# Antibody side chains on the helical face of a sulfurtransferase

The surface covered by this antibody Fv consisted of short helices and adjoining loops, with exposed nonpolar side chains bordered by charged ones. It belonged to a rhodanese-related sulfurtransferase from Thermoactinomycetaceae.

Target sequence: MSEQGGIHRISAHSFAEKYSRGKLENALLLDVREPREWEVYHLDGTTLIPLHILPGMLDHLDPEQPVYVFCAHGIRSLQAVQWLYECGYRQVFHVDGGLAEVMLYLEGRGGRGEI

Starting antibody: VH: QVQLVQSGAEVKKPGASVKVSCKASGYTSSGRLVNWMRQAPGQGLEWMGWIAILSDKATYADKFQGRVTFTLDTSISTAYMELSRLRSDDTAVYYCARILAPDRGSFISYWGQGTLVTVSS VL: DVVMTQSPLSLPVTLGQPASISCRSSQSPLDEYSEIYVHWYLQKPGQSPQLLIYLNSNRASGVPDRFSGSGSGTDFTLKISRVEAEDVGVYYCMQLTQYSLTFGQGTKLEIK

The predicted pose of the binder on its target:
């Protein structure tokens, strides 16, 4: 990778805010969890691509479209972002804290009635 | 209509090098990874590695590390595989491929027609 | 280092009868979030391989529904419910990882 801390990052709070306000309509929301996890719960409007099949799925990713990458806790998704950088993708954002943290903010917002 | 068209058959002597080309044409010519495989006569498929088109970075299978080089000429939509220090057991059909391409909500693969390389003394 | 082991390696079948091919990965899932995914390819005589099944159980574009895949953990199966003459060829399972790709040895399906 080009430099230390060169990975684009977004906090779970900021991601949840943008998601709930419809500010991510032009981006790919990439969930790199497993199908079993997806079947239990997932965010609407996201695309599931398990981490280890990304090499076969690169033709599906538009390098000019922003991609927000997340998993359950932010570990698998960091590996995905690093690998995508190695393959030449530059508009790739890691969602720190993963879906676990994003859901805390979305549930809290639902209780306040704000979106 | 996507096609991967490879260069023609080659006959080489032990110790030589061979360079196989793979030209993409058709609707999805801007693929992201080009895989290279080979298949010796009467044997199964063997992965040699891939090259990422956007970064020009190759990953090689351990068996071929140090003997194979993948390169690209994106101006003509062509990938190349060069194998050096050829031995008789390198005789095989060599394939380029895109193994999991999107197709209307599902997937398909695209393979070149194969290039026979014969290494004989 | 991953080895994909297919069984059987030779599979003679009577037309219209079912066929089953198994594939086992030498590598267990890496952690609690990982699964092993296997893809299946058919190489008909004189042709390049073609994708049949991806992600264990999904049919590729244009693949008839007589083909099905299943499996989990390290054990995977391709089934053909009723073999047709056009199904002759060599079947390969394949495991794709972030950094590598490994084929099984192949199973040659022939009509008796």
């Amino acid at each position: 990778m080009s430099e230390q801390g060169g990975i684009h990052r977004i906090s779970a709070h900021s991601f949840a805010e943008k998601y709930s306000r419809g500010k991510l309509e032009n981006a790919l929301l990439l969930d790199v969890r497993e199908p079993r996890e997806w079947e239990v719960y997932h965010l609407d409007g996201t695309t599931l691509i398990p981490l280890h099949i990304l090499p076969g799925m690169l033709d599906h990713l538009d390098p000019e479209q922003p991609v927000y990458v997340f998993c359950a806790h932010g570990i698998r998704s960091l590996q995905a972002v690093q690998w995508l950088y190695e393959c030449g993708y530059r508009q790739v954002f890691h969602v720190d804290g993963g879906l676990a943290e994003v859901m805390l903010y979305l549930e809290g917002r639902g209780g306040r009635g704000e979106i | 209509q996507v096609q991967l068209v490879q260069s023609g058959a080659e006959v080489k002597k032990p110790g030589a090098s061979v360079k196989v080309s793979c030209k993409a044409s058709g609707y999805t010519s801007s693929g992201r990874l080009v895989n290279w495989m080979r298949q010796a006569p009467g044997q199964g498929l063997e992965w040699m590695g891939w090259i990422a088109i956007l970064s020009d970075k190759a990953t090689y299978a351990d068996k071929f590390q140090g003997r194979v080089t993948f390169t690209l000429d994106t101006s003509i939509s062509t990938a190349y595989m060069e194998l050096s220090r050829l031995r008789s057991d390198d005789t095989a059909v060599y394939y380029c491929a895109r193994i999991l391409a999107p197709d209307r909500g599902s997937f398909i693969s695209y393979w070149g027609q194969g290039t026979l390389v014969t290494v004989s003394s | 280092d991953v080895v994909m082991t297919q069984s059987p390696l030779s599979l003679p079948v009577t037309l219209g009868q079912p066929a089953s091919i198994s594939c086992r990965s030498s590598q267990s899932p890496l952690d609690e979030y990982s699964e092993i995914y296997v893809h299946w390819y058919l190489q008909k005589p004189g042709q390049s391989p073609q994708l049949l099944i991806y992600l264990n159980s999904n049919r590729a574009s244009g693949v008839p529904d007589r083909f099905s895949g299943s499996g989990s953990g390290t054990d995977f199966t391709l089934k053909i419910s009723r073999v047709e003459a056009e199904d002759v060829g060599v079947y390969y399972c394949m495991q794709l990882t972030q950094y590598s790709l490994t084929f099984g040895q192949g199973t040659k399906l022939e009509i008796k």

All structures and binding outcomes described here were computed, not measured. Each candidate was made from, and compared with, the best design so far, called the parent. Numbering runs sequentially along each chain; antibody residues are labelled heavy or light, and unlabelled residues belong to the target.

## The rim around D59 and H60

The first candidate carried heavy A101E, replacing a CDR-H3 alanine that only grazed D59. The swap was predicted to weaken binding. The complex could not be modelled reliably, but a glutamate beside D59 would plausibly suffer charge repulsion.

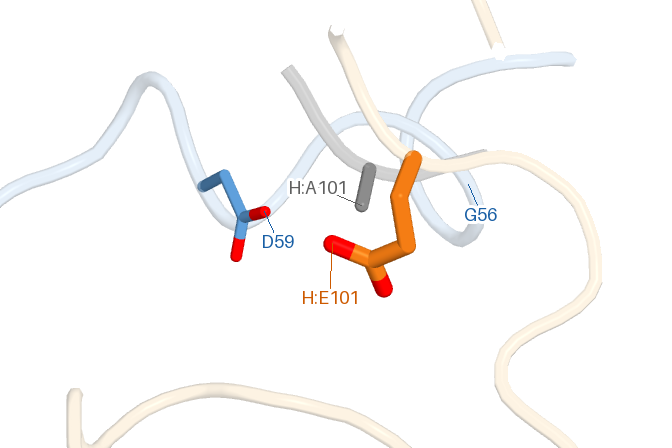
Heavy A101E near G56 and D59, with the old side chain gray, the new one orange and target residues blue. Throughout, dashed lines are the polar contacts of just the one model drawn; a bond that most other predictions lack is treated as absent in the text.

Heavy R32Y exchanged a CDR-H1 arginine that lay against L58, D59 and P63 and hydrogen-bonded to Y89 and, through its backbone, to D59. The result was a predicted loss. No dependable structure emerged; tyrosine probably lacked the flexibility and positive charge suited to this acidic rim.

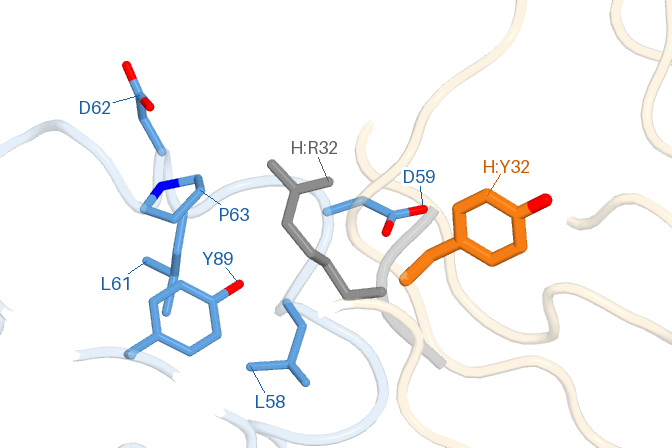
Heavy R32Y overlaid on the parent's pose, near L58, D59, P63 and Y89.

In CDR-H3, heavy P102H replaced a proline resting on D59 and H60. The modelled interaction got weaker. The histidine's placement was uncertain, though removing proline's backbone constraint may have loosened the loop.

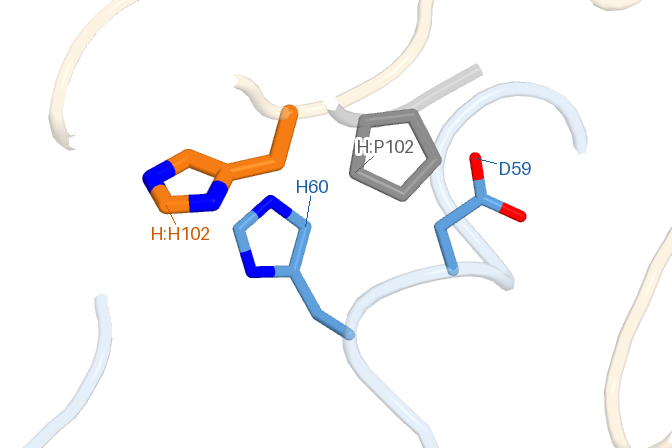
Heavy P102H beside D59 and H60.

## The P55 and W83 patch and its borders

Light Y33D put aspartate in place of a CDR-L1 tyrosine that leaned on E37. This was predicted to be damaging. Its contacts were unresolved, but trading an aromatic surface for a negative charge beside glutamate was a likely cost.

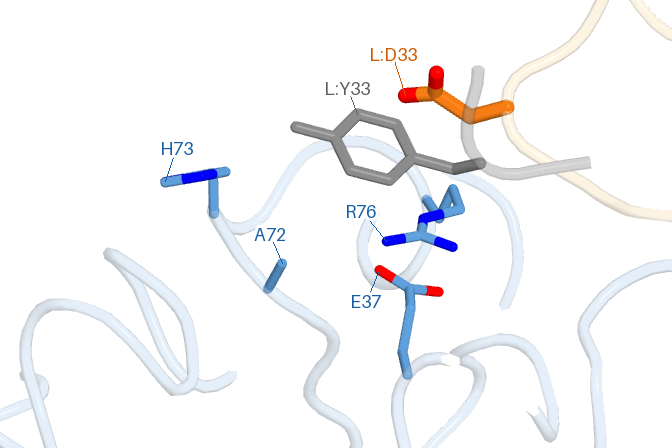
Light Y33D overlaid on the parent's pose, near E37, H73 and R76.

Heavy L33F enlarged a CDR-H1 leucine seated against P55 and L58. Predicted binding weakened. The model did not settle on an arrangement, and the rigid ring may have been too bulky for the leucine's space.

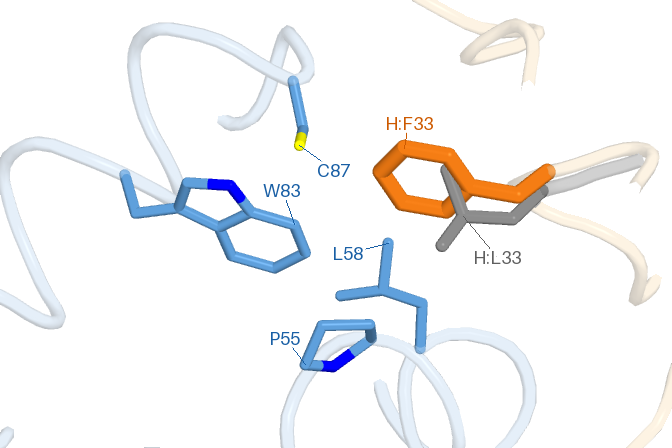
Heavy L33F overlaid on the parent's pose, with P55, L58 and W83.

Light T97Y changed a CDR-L3 threonine in marginal contact with H52 and P55. A predicted loss followed. No trustworthy geometry was obtained, so crowding by the larger side chain remained a conjecture.

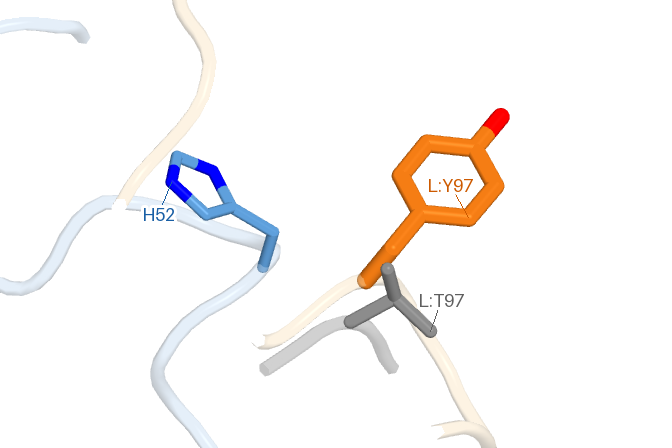
Light T97Y overlaid on the parent's pose, beside H52.

In the same loop, light Y99W replaced a tyrosine lying against W83. The swap was predicted to weaken binding. The tryptophan could not be placed with confidence; its broader ring may have fitted poorly despite preserving aromatic character.

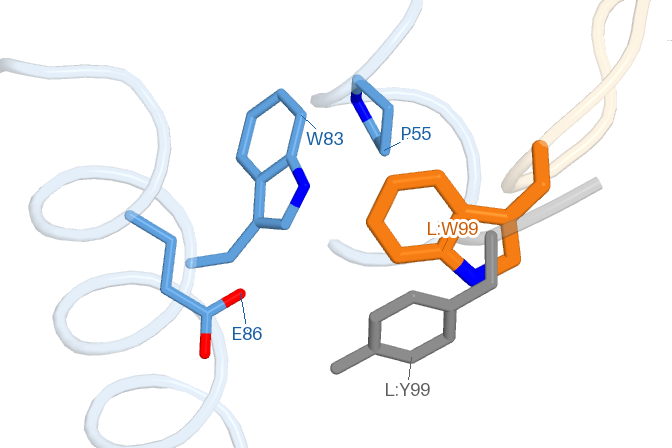
Light Y99W near P55, W83 and E86.

Heavy L54I altered a CDR-H2 leucine nestled against P63, G88 and Y89. The modelled interaction became weaker. The new packing was unclear, but the two residues are equal in size, which pointed to isoleucine's branching near the backbone as the difficulty.

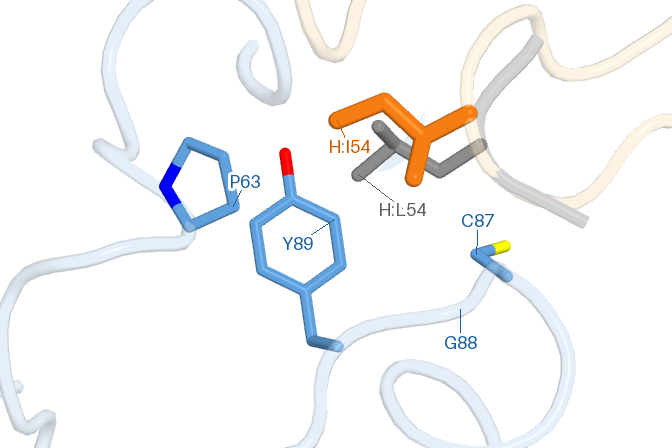
Heavy L54I overlaid on the parent's pose, with P63, G88 and Y89.

Next to it, heavy S55H replaced a serine that touched C87 and hydrogen-bonded to the backbone of E86. It was predicted to be damaging. Although no reliable complex resulted, histidine seemed unlikely to reproduce a bond made at such short reach.

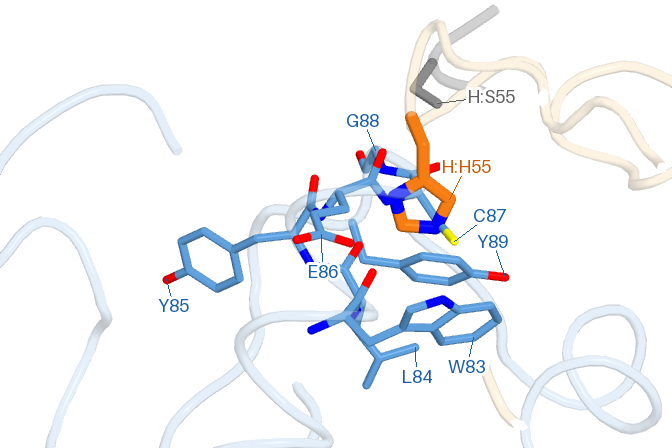
Heavy S55H overlaid on the parent's pose, near E86, C87 and G88.

Light T97Q substituted glutamine for the threonine skirting H52 and P55. The outcome was a predicted loss, with the new contacts undetermined. Together with the tyrosine result, this suggested that the position preferred a compact residue.

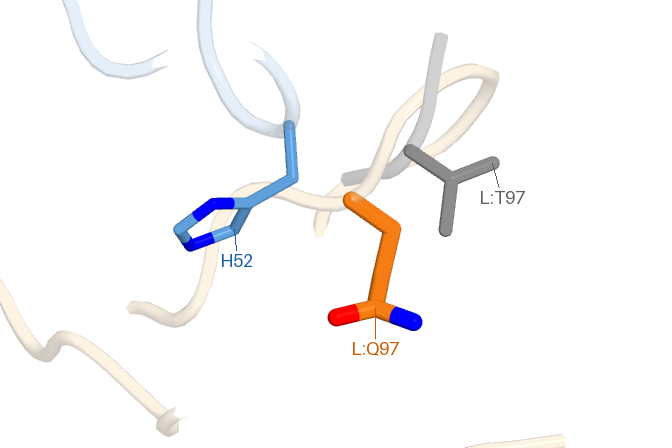
Light T97Q beside H52.

## The CDR1 loops at the edges of the site

Heavy S30T added a methyl group to a serine that had no persistent contact with the target. The swap was predicted to strengthen binding, and this candidate became the parent. Threonine made no lasting contact either, while heavy R32 lost its packing against P63. The contacts did not explain the gain; an effect on loop shape was possible.

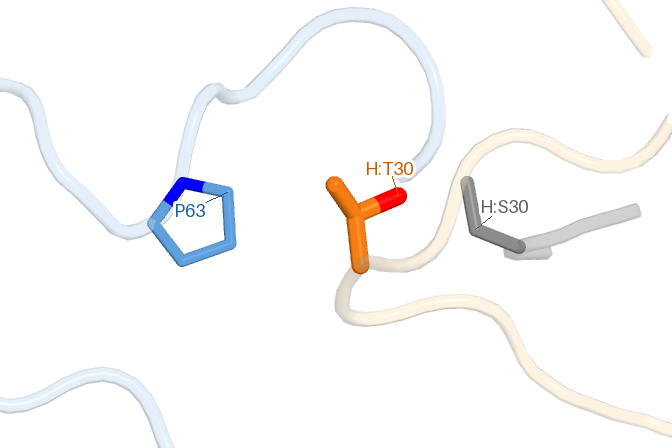
Heavy S30T with P63, the earlier antibody overlaid on the candidate's pose.

Light Y37F removed the hydroxyl from a tyrosine that hydrogen-bonded to E34 and lay against P35, P50, H52 and I53. The predicted loss was large. The structure was uncertain, but because phenylalanine keeps the ring, the missing bond to E34 was the likeliest cause.

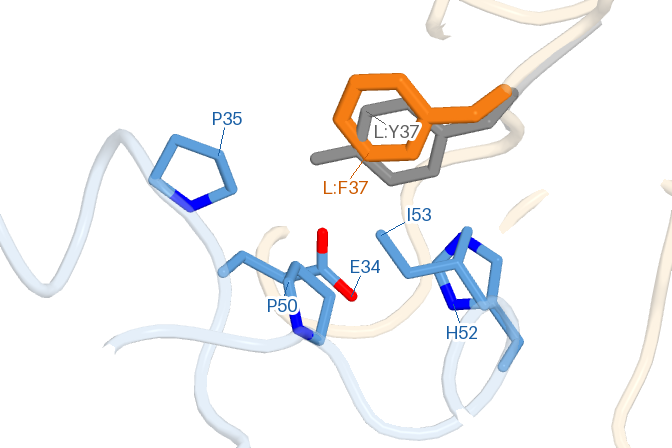
Light Y37F overlaid on the parent's pose, with E34, P35, P50 and I53.

## The helical stretch from G56 to H60

Heavy L100A shortened a CDR-H3 leucine that sat on G56. It was predicted to be advantageous and was carried forward. The alanine only brushed G56 and D59, but heavy A101 gained packing against M57 and a backbone hydrogen bond to H60, and heavy F107 reached G56. Meanwhile heavy P102 left D59 and H60, and light Q98 lost its bond to the Q79 backbone. Less bulk probably let the loop settle differently against the helix.

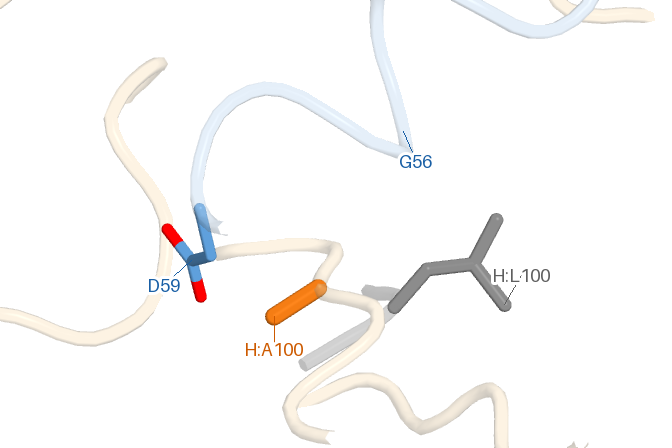
Heavy L100A near G56 and D59.

Heavy G31K placed lysine at a CDR-H1 glycine whose backbone hydrogen-bonded to D59. The modelled interaction got much weaker, and no credible arrangement was found. Any attraction to D59 was apparently outweighed, perhaps because the loop needed glycine's small size or backbone freedom.

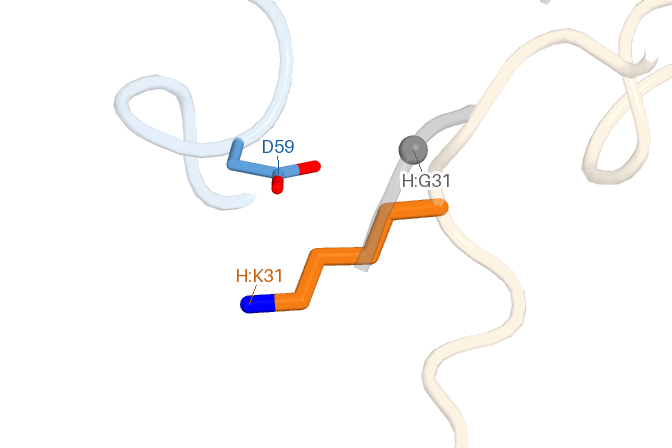
Heavy G31K overlaid on the parent's pose, beside D59.

Heavy A101G trimmed an alanine that now touched M57 and formed backbone hydrogen bonds with G56 and H60. Predicted binding weakened. Glycine made only a glancing contact with D59, although heavy R32 gained a bond to Y89. With glutamate also disfavored earlier, alanine seemed to offer a useful balance of small size, nonpolar surface and backbone restraint.

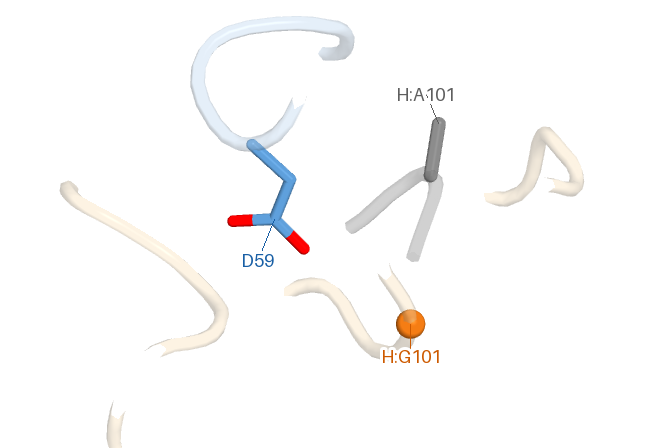
Heavy A101G near D59, the parent overlaid on the candidate's pose.

Heavy G31H introduced histidine at the glycine whose backbone bonded to D59. This was predicted to be severely damaging. Histidine scarcely reached D59, and heavy R32 lost its salt bridge to that residue while gaining a bond to Y89. As with lysine, adding a side chain probably disturbed the loop's close approach.

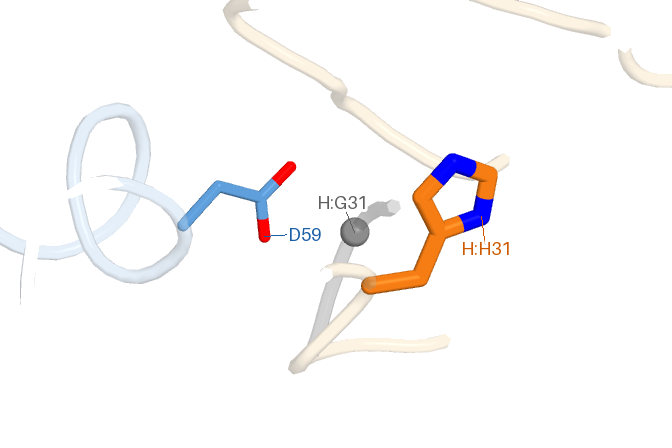
Heavy G31H beside D59.

## The surface between L51 and W83

Light Q98I replaced a CDR-L3 glutamine that rested against L51 and W83 and bonded to W83 through its backbone. The swap brought a large predicted gain and was kept. Isoleucine retained those contacts, added packing against H52, P55 and Q79, and formed a backbone hydrogen bond to H52. Elsewhere, heavy W50 met W83, and heavy R32 gained bonds to Y89 and the L58 backbone. A branched nonpolar side chain probably matched this largely hydrophobic surface better than an amide, helping to seat both chains.

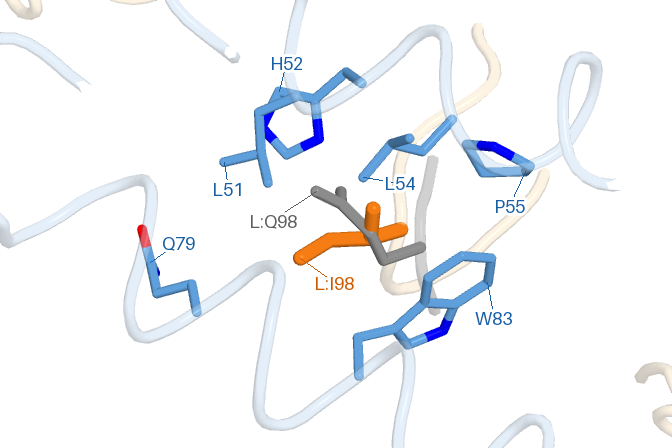
Light Q98I among L51, H52, P55, Q79 and W83.

## The interface as a whole

The best design combined heavy S30T + heavy L100A + light Q98I. Its interface was modelled with confidence, and its predicted binding was far stronger than that of the starting antibody.

Final sequence: VH: QVQLVQSGAEVKKPGASVKVSCKASGYTSTGRLVNWMRQAPGQGLEWMGWIAILSDKATYADKFQGRVTFTLDTSISTAYMELSRLRSDDTAVYYCARIAAPDRGSFISYWGQGTLVTVSS VL: DVVMTQSPLSLPVTLGQPASISCRSSQSPLDEYSEIYVHWYLQKPGQSPQLLIYLNSNRASGVPDRFSGSGSGTDFTLKISRVEAEDVGVYYCMQLTIYSLTFGQGTKLEIK

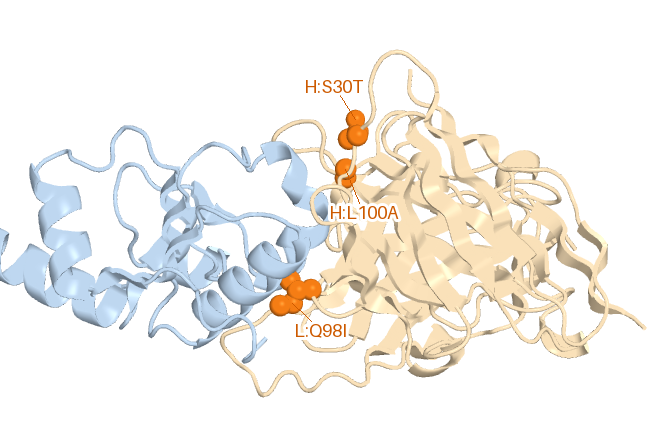
The final complex, with the target pale blue, the antibody pale orange and side chains differing from the start as orange spheres.

The predictions favored closely fitted nonpolar side chains over P55 and W83, supplied by light I98, heavy L33 and heavy W50, with heavy L54 covering P63 and Y89. Around these they favored specific polar partners: heavy R32 for D59, the hydroxyl of light Y37 for E34, and heavy S55 for the E86 backbone. Small residues suited the stretch from G56 to H60, namely glycine at heavy 31 and alanine at heavy 100 and 101. Threonine was preferred at heavy 30 and light 97, tyrosine at light 33 and 99, and proline at heavy 102.

The same predictions argued against acidic residues beside D59 or E37, extra bulk at heavy 31, 33 and 55 or light 97 and 99, and even conservative swaps that altered the branching at heavy 54 or removed the hydroxyl at light 37.